Researcher: The binder covers a patch of strands, helices and loops on RsfS, a bacterial ribosomal silencing factor, where aromatic and aliphatic side chains lie among acidic ones. It is a nanobody, numbered sequentially rather than by an antibody scheme.

Target: MREQAIDTQEQARLAFEACIDKKGQDIRLLGVGDLTIVAEYFVICTALSPQQARGIAEAVRHTLKEKCGRLPLAIEGGDSGWWVLVDYGDFICHIFLEEARQYYAIEQTWADARELAKFDARLLRKAE

Starting binder: EVQLVESGGGLVQAGGSLRLSCVASGIISRYSLLAWYRQPPGNERDWVATIQLGIIRYADSVKGRFTVSRDNAKNTLYLQMNSLEPEDTATYYCWDFKSEIWGQGTLVTVSS

Here is the predicted structure of the unmutated complex.
């Protein structure tokens, strides 16, 4: 039996919001439970620099600890900042440098995932 | 340091099957995206399939005929190719996104 004070989807949404708060780009919350048994949700975020990627990952970690008392099972990629991930088991945050995210259309791998939320600052600028 | 070695290519008749293997010689992150690409003679490299954390996608041209799988204990990525057509003739490459490493390729020739 999994014990959680806060629903897993809400925890993933908090991570999504942490990405927004740290000015991440092209942020998506995906339901992947129909595609894999490994996780229920992915949070996908683009960073403009390795420093920002690490800062976003730290903000996600801090938010989940503060609001949910959860610590990640693993963090990878912090040294390089090319692809930083924070794995909570039932959801995983992926933070890419822009070049990495566009490389070989990596986003197509998740194209069949159910999109639960999206934030794209570029769409806001174009609406101006 | 990671190296990827593909094998299992060869000459096969149309309608036949082949199973390709891609063996990694170093540590590949379990979180990485692994992919199969192919390069037909005289053409550019085309995407075939990807797998990441159990999420698998295929190019439309191979969907239903090709199956990807991963054996983490053996550091091996597989591509099962069924109902092969002459248009599947190509050098097949595996690729690890997180380390940006390509294999050397294995040639598949499908005769009519």
């Amino acid at each position: 039996m999994r014990e959680q004070a806060i629903d897993t989807q809400e925890q993933a949404r908090l991570a999504f919001e942490a990405c927004i708060d740290k000015k991440g780009q092209d942020i998506r919350l995906l339901g992947v439970g129909d595609l894999t048994i490994v996780a229920e949700y992915f949070v996908i975020c683009t960073a403009l620099s390795p420093q920002q990627a690490r800062g976003i990952a730290e903000a996600v970690r801090h938010t989940l600890k503060e609001k949910c008392g959860r610590l990640p099972l693993a963090i990878e990629g912090g040294d390089s900042g090319w692809w930083v991930l924070v794995d909570y088991g039932d959801f995983i945050c992926h933070i890419f440098l822009e070049e990495a995210r566009q490389y070989y259309a990596i986003e197509q791998t998740w194209a069949d995932a159910r999109e639960l939320a999206k934030f794209d600052a570029r769409l806001l600028r174009k609406a101006e | 340091e990671v190296q990827l070695v593909e094998s299992g290519g060869g000459l096969v008749q149309a309608g036949g099957s082949l199973r390709l293997s891609c063996v990694a010689s170093g540590i590949i992150s379990r979180y990485s995206l692994l992919a199969w690409y192919r390069q037909p003679p005289g053409n550019e490299r085309d995407w075939v399939a990807t797998i990441q954390l159990g999420i698998i996608r295929y190019a439309d041209s191979v969907k239903g005929r090709f199956t990807v799988s991963r054996d983490n204990a053996k550091n091996t990525l597989y591509l099962q190719m069924n109902s092969l057509e002459p248009e599947d003739t190509a050098t097949y490459y595996c690729w690890d996104f997180k380390s940006e490493i390509w294999g050397q390729g294995t040639l598949v020739t499908v005769s009519s």

What are the outcomes based on?

Modeller: Every complex is a computed model, and every binding outcome is predicted from it rather than measured. Each round makes replacements in the template, the best binder so far.

Researcher: Round one is L53V. In CDR2, L53 rests against target V38 and F42, and its backbone hydrogen-bonds to T36. Weaker or stronger?

Modeller: Predicted weaker, with no reliable placement on the target. Valine may be too short, or branch too near the backbone, to fit as leucine does.

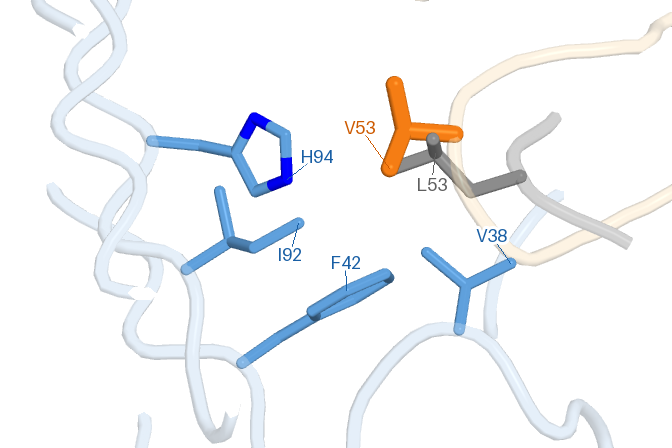
L53V beside target V38 and F42, with the old side chain gray, the new one orange and target residues blue. In every panel, a dashed line is a polar contact in that particular model; some don't hold up in repeat predictions, and the text doesn't count them.

Researcher: Next come Q52N and F97A. Binder Q52 touches and hydrogen-bonds to target W110, while F97 in CDR3 contacts target W82, W83, F96, A100 and I106. Does the variant retain, exceed or fall short of the template's binding?

Modeller: It is predicted to far exceed it, and becomes the template. N52 keeps both interactions with target W110, A97 meets target Y104, and binder E100 loses target W82. Smaller side chains may let the loops settle better, but neither replacement can be credited alone.

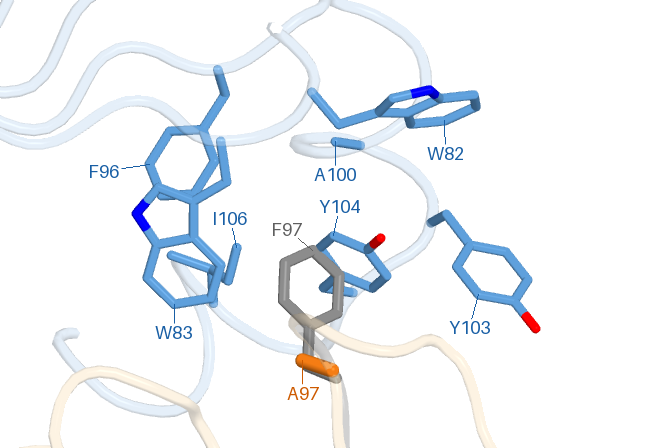
F97A among target W82, W83, F96 and Y104.

Researcher: Rate S29E with N52L: helps, hurts or neutral? S29 in CDR1 hydrogen-bonds to target E76, as N52 does to target W110.

Modeller: It hurts predicted binding badly, and the pose is uncertain. Glutamate may repel target E76, and leucine's side chain cannot hydrogen-bond, so either could be responsible.

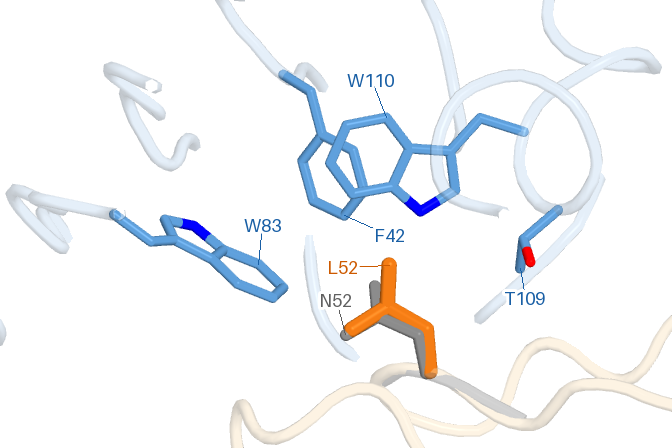
N52L, laid onto the earlier pose, near target T109 and W110.

Researcher: N52I replaces that same partner of target W110, while G54A changes a CDR2 glycine grazing target L35, T36 and V38. Is the pair weaker or stronger?

Modeller: Much weaker in the prediction, without a dependable pose. Lost hydrogen bonding or a crowded loop could explain it.

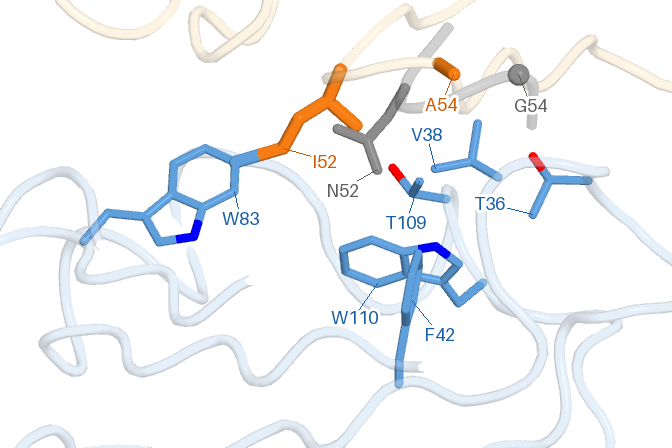
N52I and G54A near target T36, V38 and W110.

Researcher: S29Y and L53M alter the serine bonded to target E76 and the leucine against target V38 and F42. Do they match, beat or trail the template?

Modeller: They are predicted to trail it by far. No clear arrangement emerges, so I can only suggest that tyrosine is too bulky or flexible methionine fits poorly.

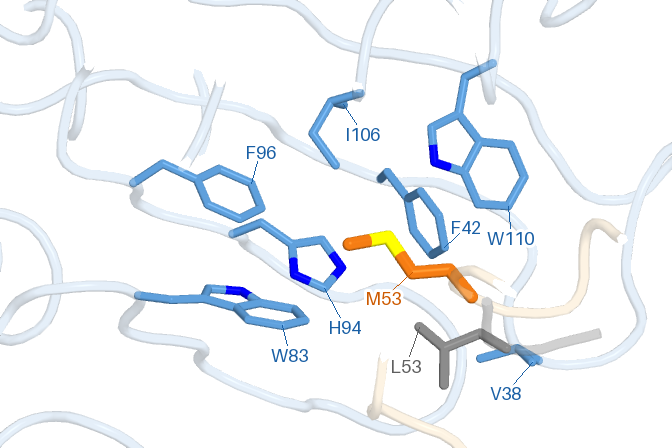
L53M near target V38, F42 and W110.

Researcher: How does G54L alone rate, where glycine skims target L35, T36 and V38?

Modeller: It greatly hurts modelled binding and leaves the placement unresolved. The loop probably needs glycine's small size or its backbone freedom.

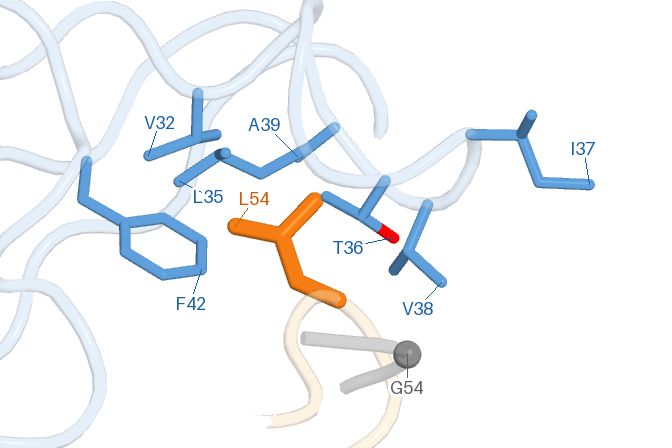
G54L, laid onto the earlier pose, beside target L35, T36 and V38.

Researcher: Weaker or stronger with S32T and A97F? S32 in CDR1 brushes target W83, and A97 touches target Y104.

Modeller: Predicted far weaker, with no trustworthy pose. Restoring phenylalanine may crowd CDR3, but threonine's extra methyl could also be at fault.

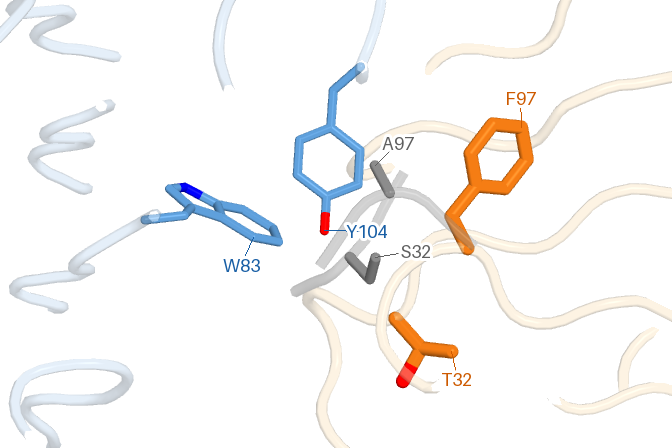
A97F and S32T with target W83 and Y104.

Researcher: Now T50R joins G54L. T50 in CDR2 touches and hydrogen-bonds to target T109, and G54 lies lightly against the target loop around T36. Is the template's binding retained, exceeded or missed?

Modeller: The prediction falls far short, and the complex is poorly defined. G54L does that alone, so this says little about arginine.

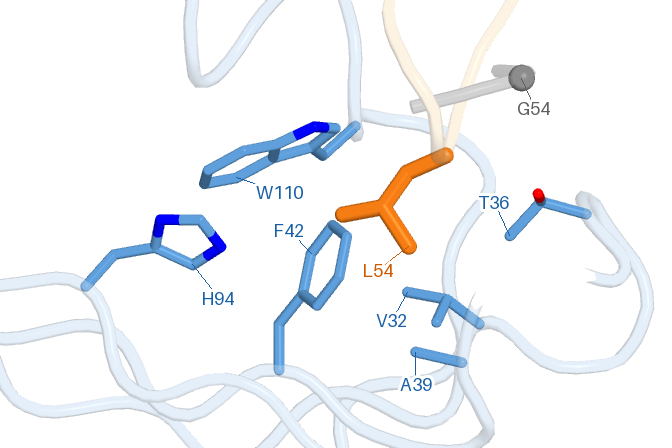
G54L, laid onto the earlier pose, near target T36 and F42.

Researcher: Does S32F help, hurt or leave things unchanged, given serine's faint contact with target W83?

Modeller: It hurts computed binding severely and gives no settled pose. A nearby tryptophan does not guarantee ring stacking, and there may be no room here.

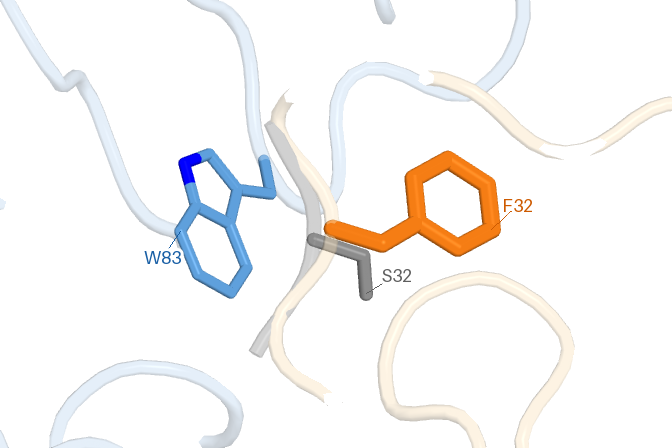
S32F beside target W83.

Researcher: Take R57K in CDR2. Arginine forms a salt bridge with target D112, touches T109 and hydrogen-bonds to the backbone of Q108. Weaker or stronger?

Modeller: Predicted stronger, so K57 enters the template. Lysine keeps those interactions, while binder L33 gains target A105 and binder W95 loses target Y104. A slimmer positive group may fit better beside the aspartate, though the contacts offer no clear explanation.

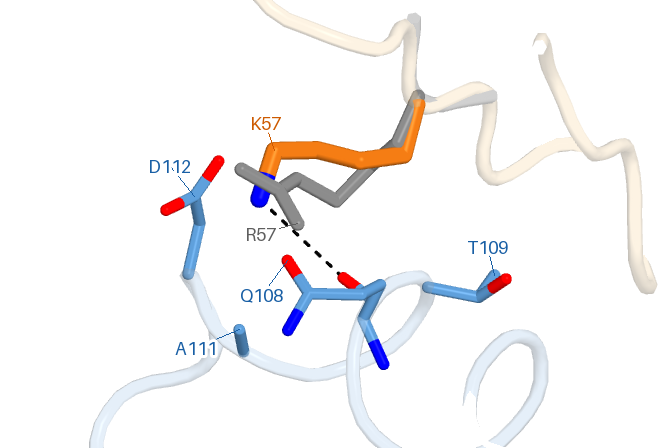
R57K with target Q108, T109 and D112.

Researcher: N52D puts a charge where asparagine touches and hydrogen-bonds to target W110. Does it retain, exceed or fall short of the template's binding?

Modeller: It is expected to fall short. D52 still bonds to target W110 and now lies against T109, but binder T50 loses its hydrogen bond to that threonine, amid other gains and losses. Partly burying a charge may be the cost.

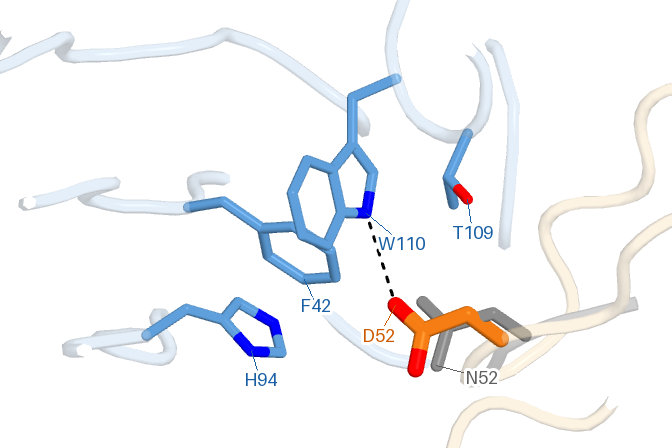
N52D near target T109 and W110.

Researcher: Rate S29H with L33F, both in CDR1. S29 bonds to target E76, and L33 nestles against the target's helical A105, I106 and T109.

Modeller: The pair sharply hurts predicted binding, leaving no credible pose. Either ring may be too large for its site.

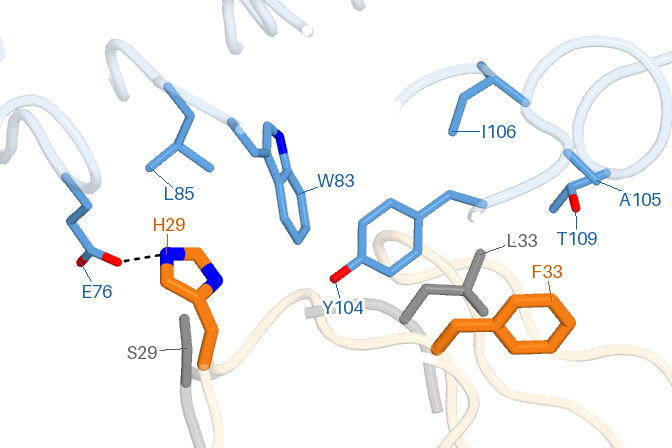
L33F and S29H near target E76, A105, I106 and T109.

Researcher: Weaker or stronger with I56A and K98M? I56 in CDR2 has no steady target contact. K98 in CDR3 lies against target W83 and hydrogen-bonds to its backbone.

Modeller: Predicted stronger, and both are carried forward. M98 contacts target E76, W83 and L85, with a backbone hydrogen bond to W82, while binder A56 still has no lasting partner. Among other shifts, binder W95 gains target R101 and A105. Methionine plausibly suits this largely hydrophobic patch, but its effect cannot be separated from alanine's.

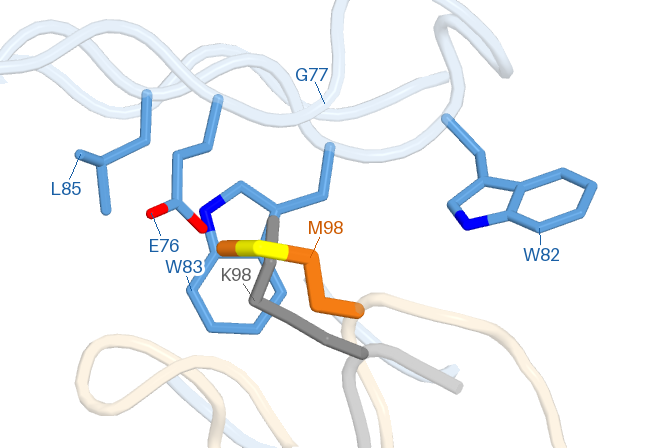
K98M among target E76, W82, W83 and L85.

Researcher: S32N changes the serine at the edge of target W83. Does it equal, surpass or trail the template?

Modeller: It trails in the prediction. N32 still only grazes target W83. Despite gains elsewhere, binder M98 loses target L85 and its bond to W82, and binder A97 loses its bond to target Q102. The larger side chain may nudge CDR3 aside.

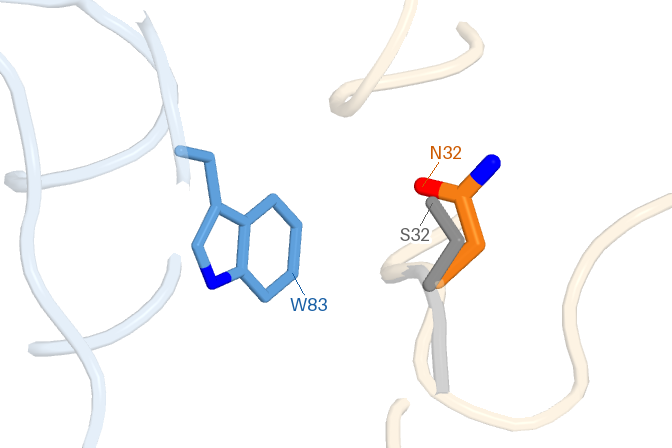
S32N beside target W83.

Researcher: Do L33I and N52I help, hurt or neither? L33 now contacts target W83, A105 and I106, and N52 bonds to target W110.

Modeller: They hurt modelled binding heavily, and the placement is unreliable. Altered branching at 33 or lost polarity at 52 could be the cause.

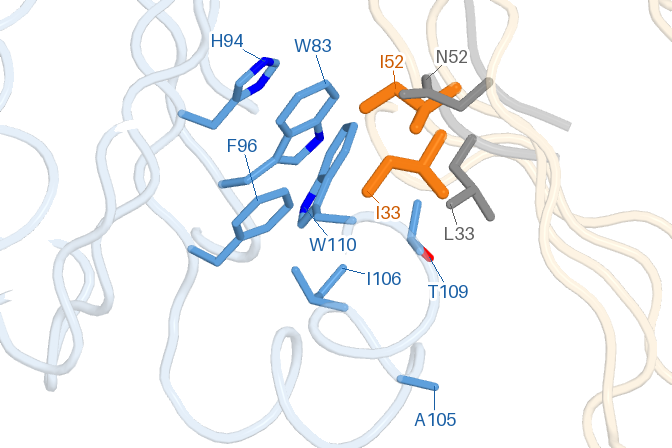
L33I and N52I near target W83, I106 and W110.

Researcher: And L53I, weaker or stronger? Leucine sits against target V38, F42 and W110, with its backbone bonded to T36.

Modeller: Predicted much weaker. I53 keeps target T36, V38 and F42 but loses W110, and binder M98 loses target L85. As with valine, branching next to the backbone seems to fit poorly.

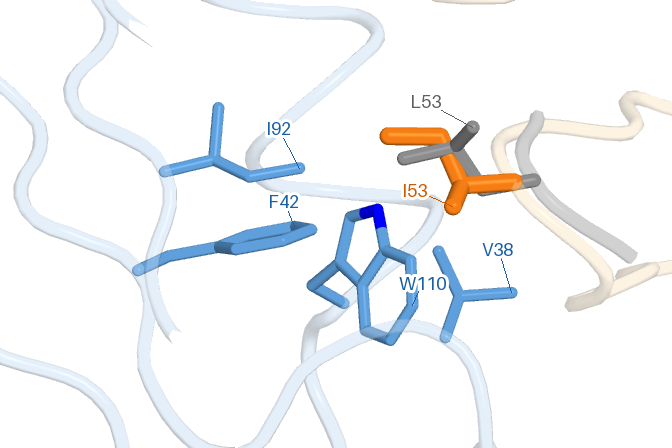
L53I among target V38, F42 and W110.

Researcher: Which design comes out best overall?

Modeller: The one carrying Q52N, I56A, R57K, F97A and K98M. It is predicted to bind far better than the start, with a confidently modelled interface.

Its sequence: EVQLVESGGGLVQAGGSLRLSCVASGIISRYSLLAWYRQPPGNERDWVATINLGIAKYADSVKGRFTVSRDNAKNTLYLQMNSLEPEDTATYYCWDAMSEIWGQGTLVTVSS

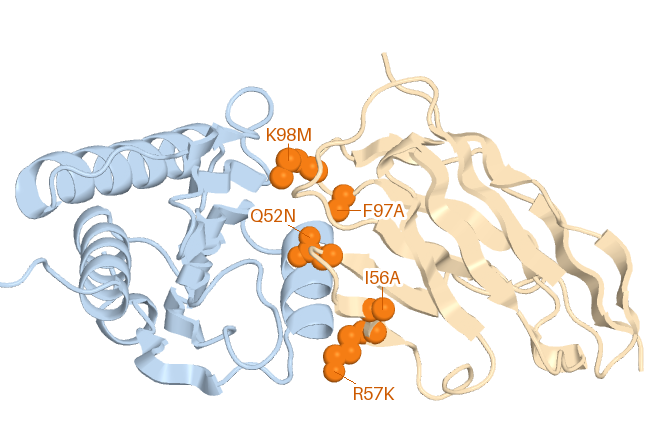
The whole final complex, with the target pale blue, the binder pale orange and side chains that differ from the start as orange spheres.

Researcher: What does this target want from a binder?

Modeller: The predictions favor closely fitted hydrophobic side chains: L53 against target V38, F42 and W110, L33 against target W83, A105 and I106, and M98 against target W83 and L85. Binder Y31, I55 and W95 add contacts, though no round varies them.

Polar partners complete the interface. Binder S29 pairs with target E76, R30 with target D87, T50 with target T109, uncharged N52 with target W110, and positive K57 with target D112.

The models also favor small residues: serine at binder position 32, glycine at 54 and, less certainly, alanine at 97. They argue against enlarging 32 or 54, placing valine or isoleucine at 53, and putting a negative charge at 52. Hydrophobic residues at 52 and larger ones at 29 also look unfavorable, but that evidence comes only from paired replacements.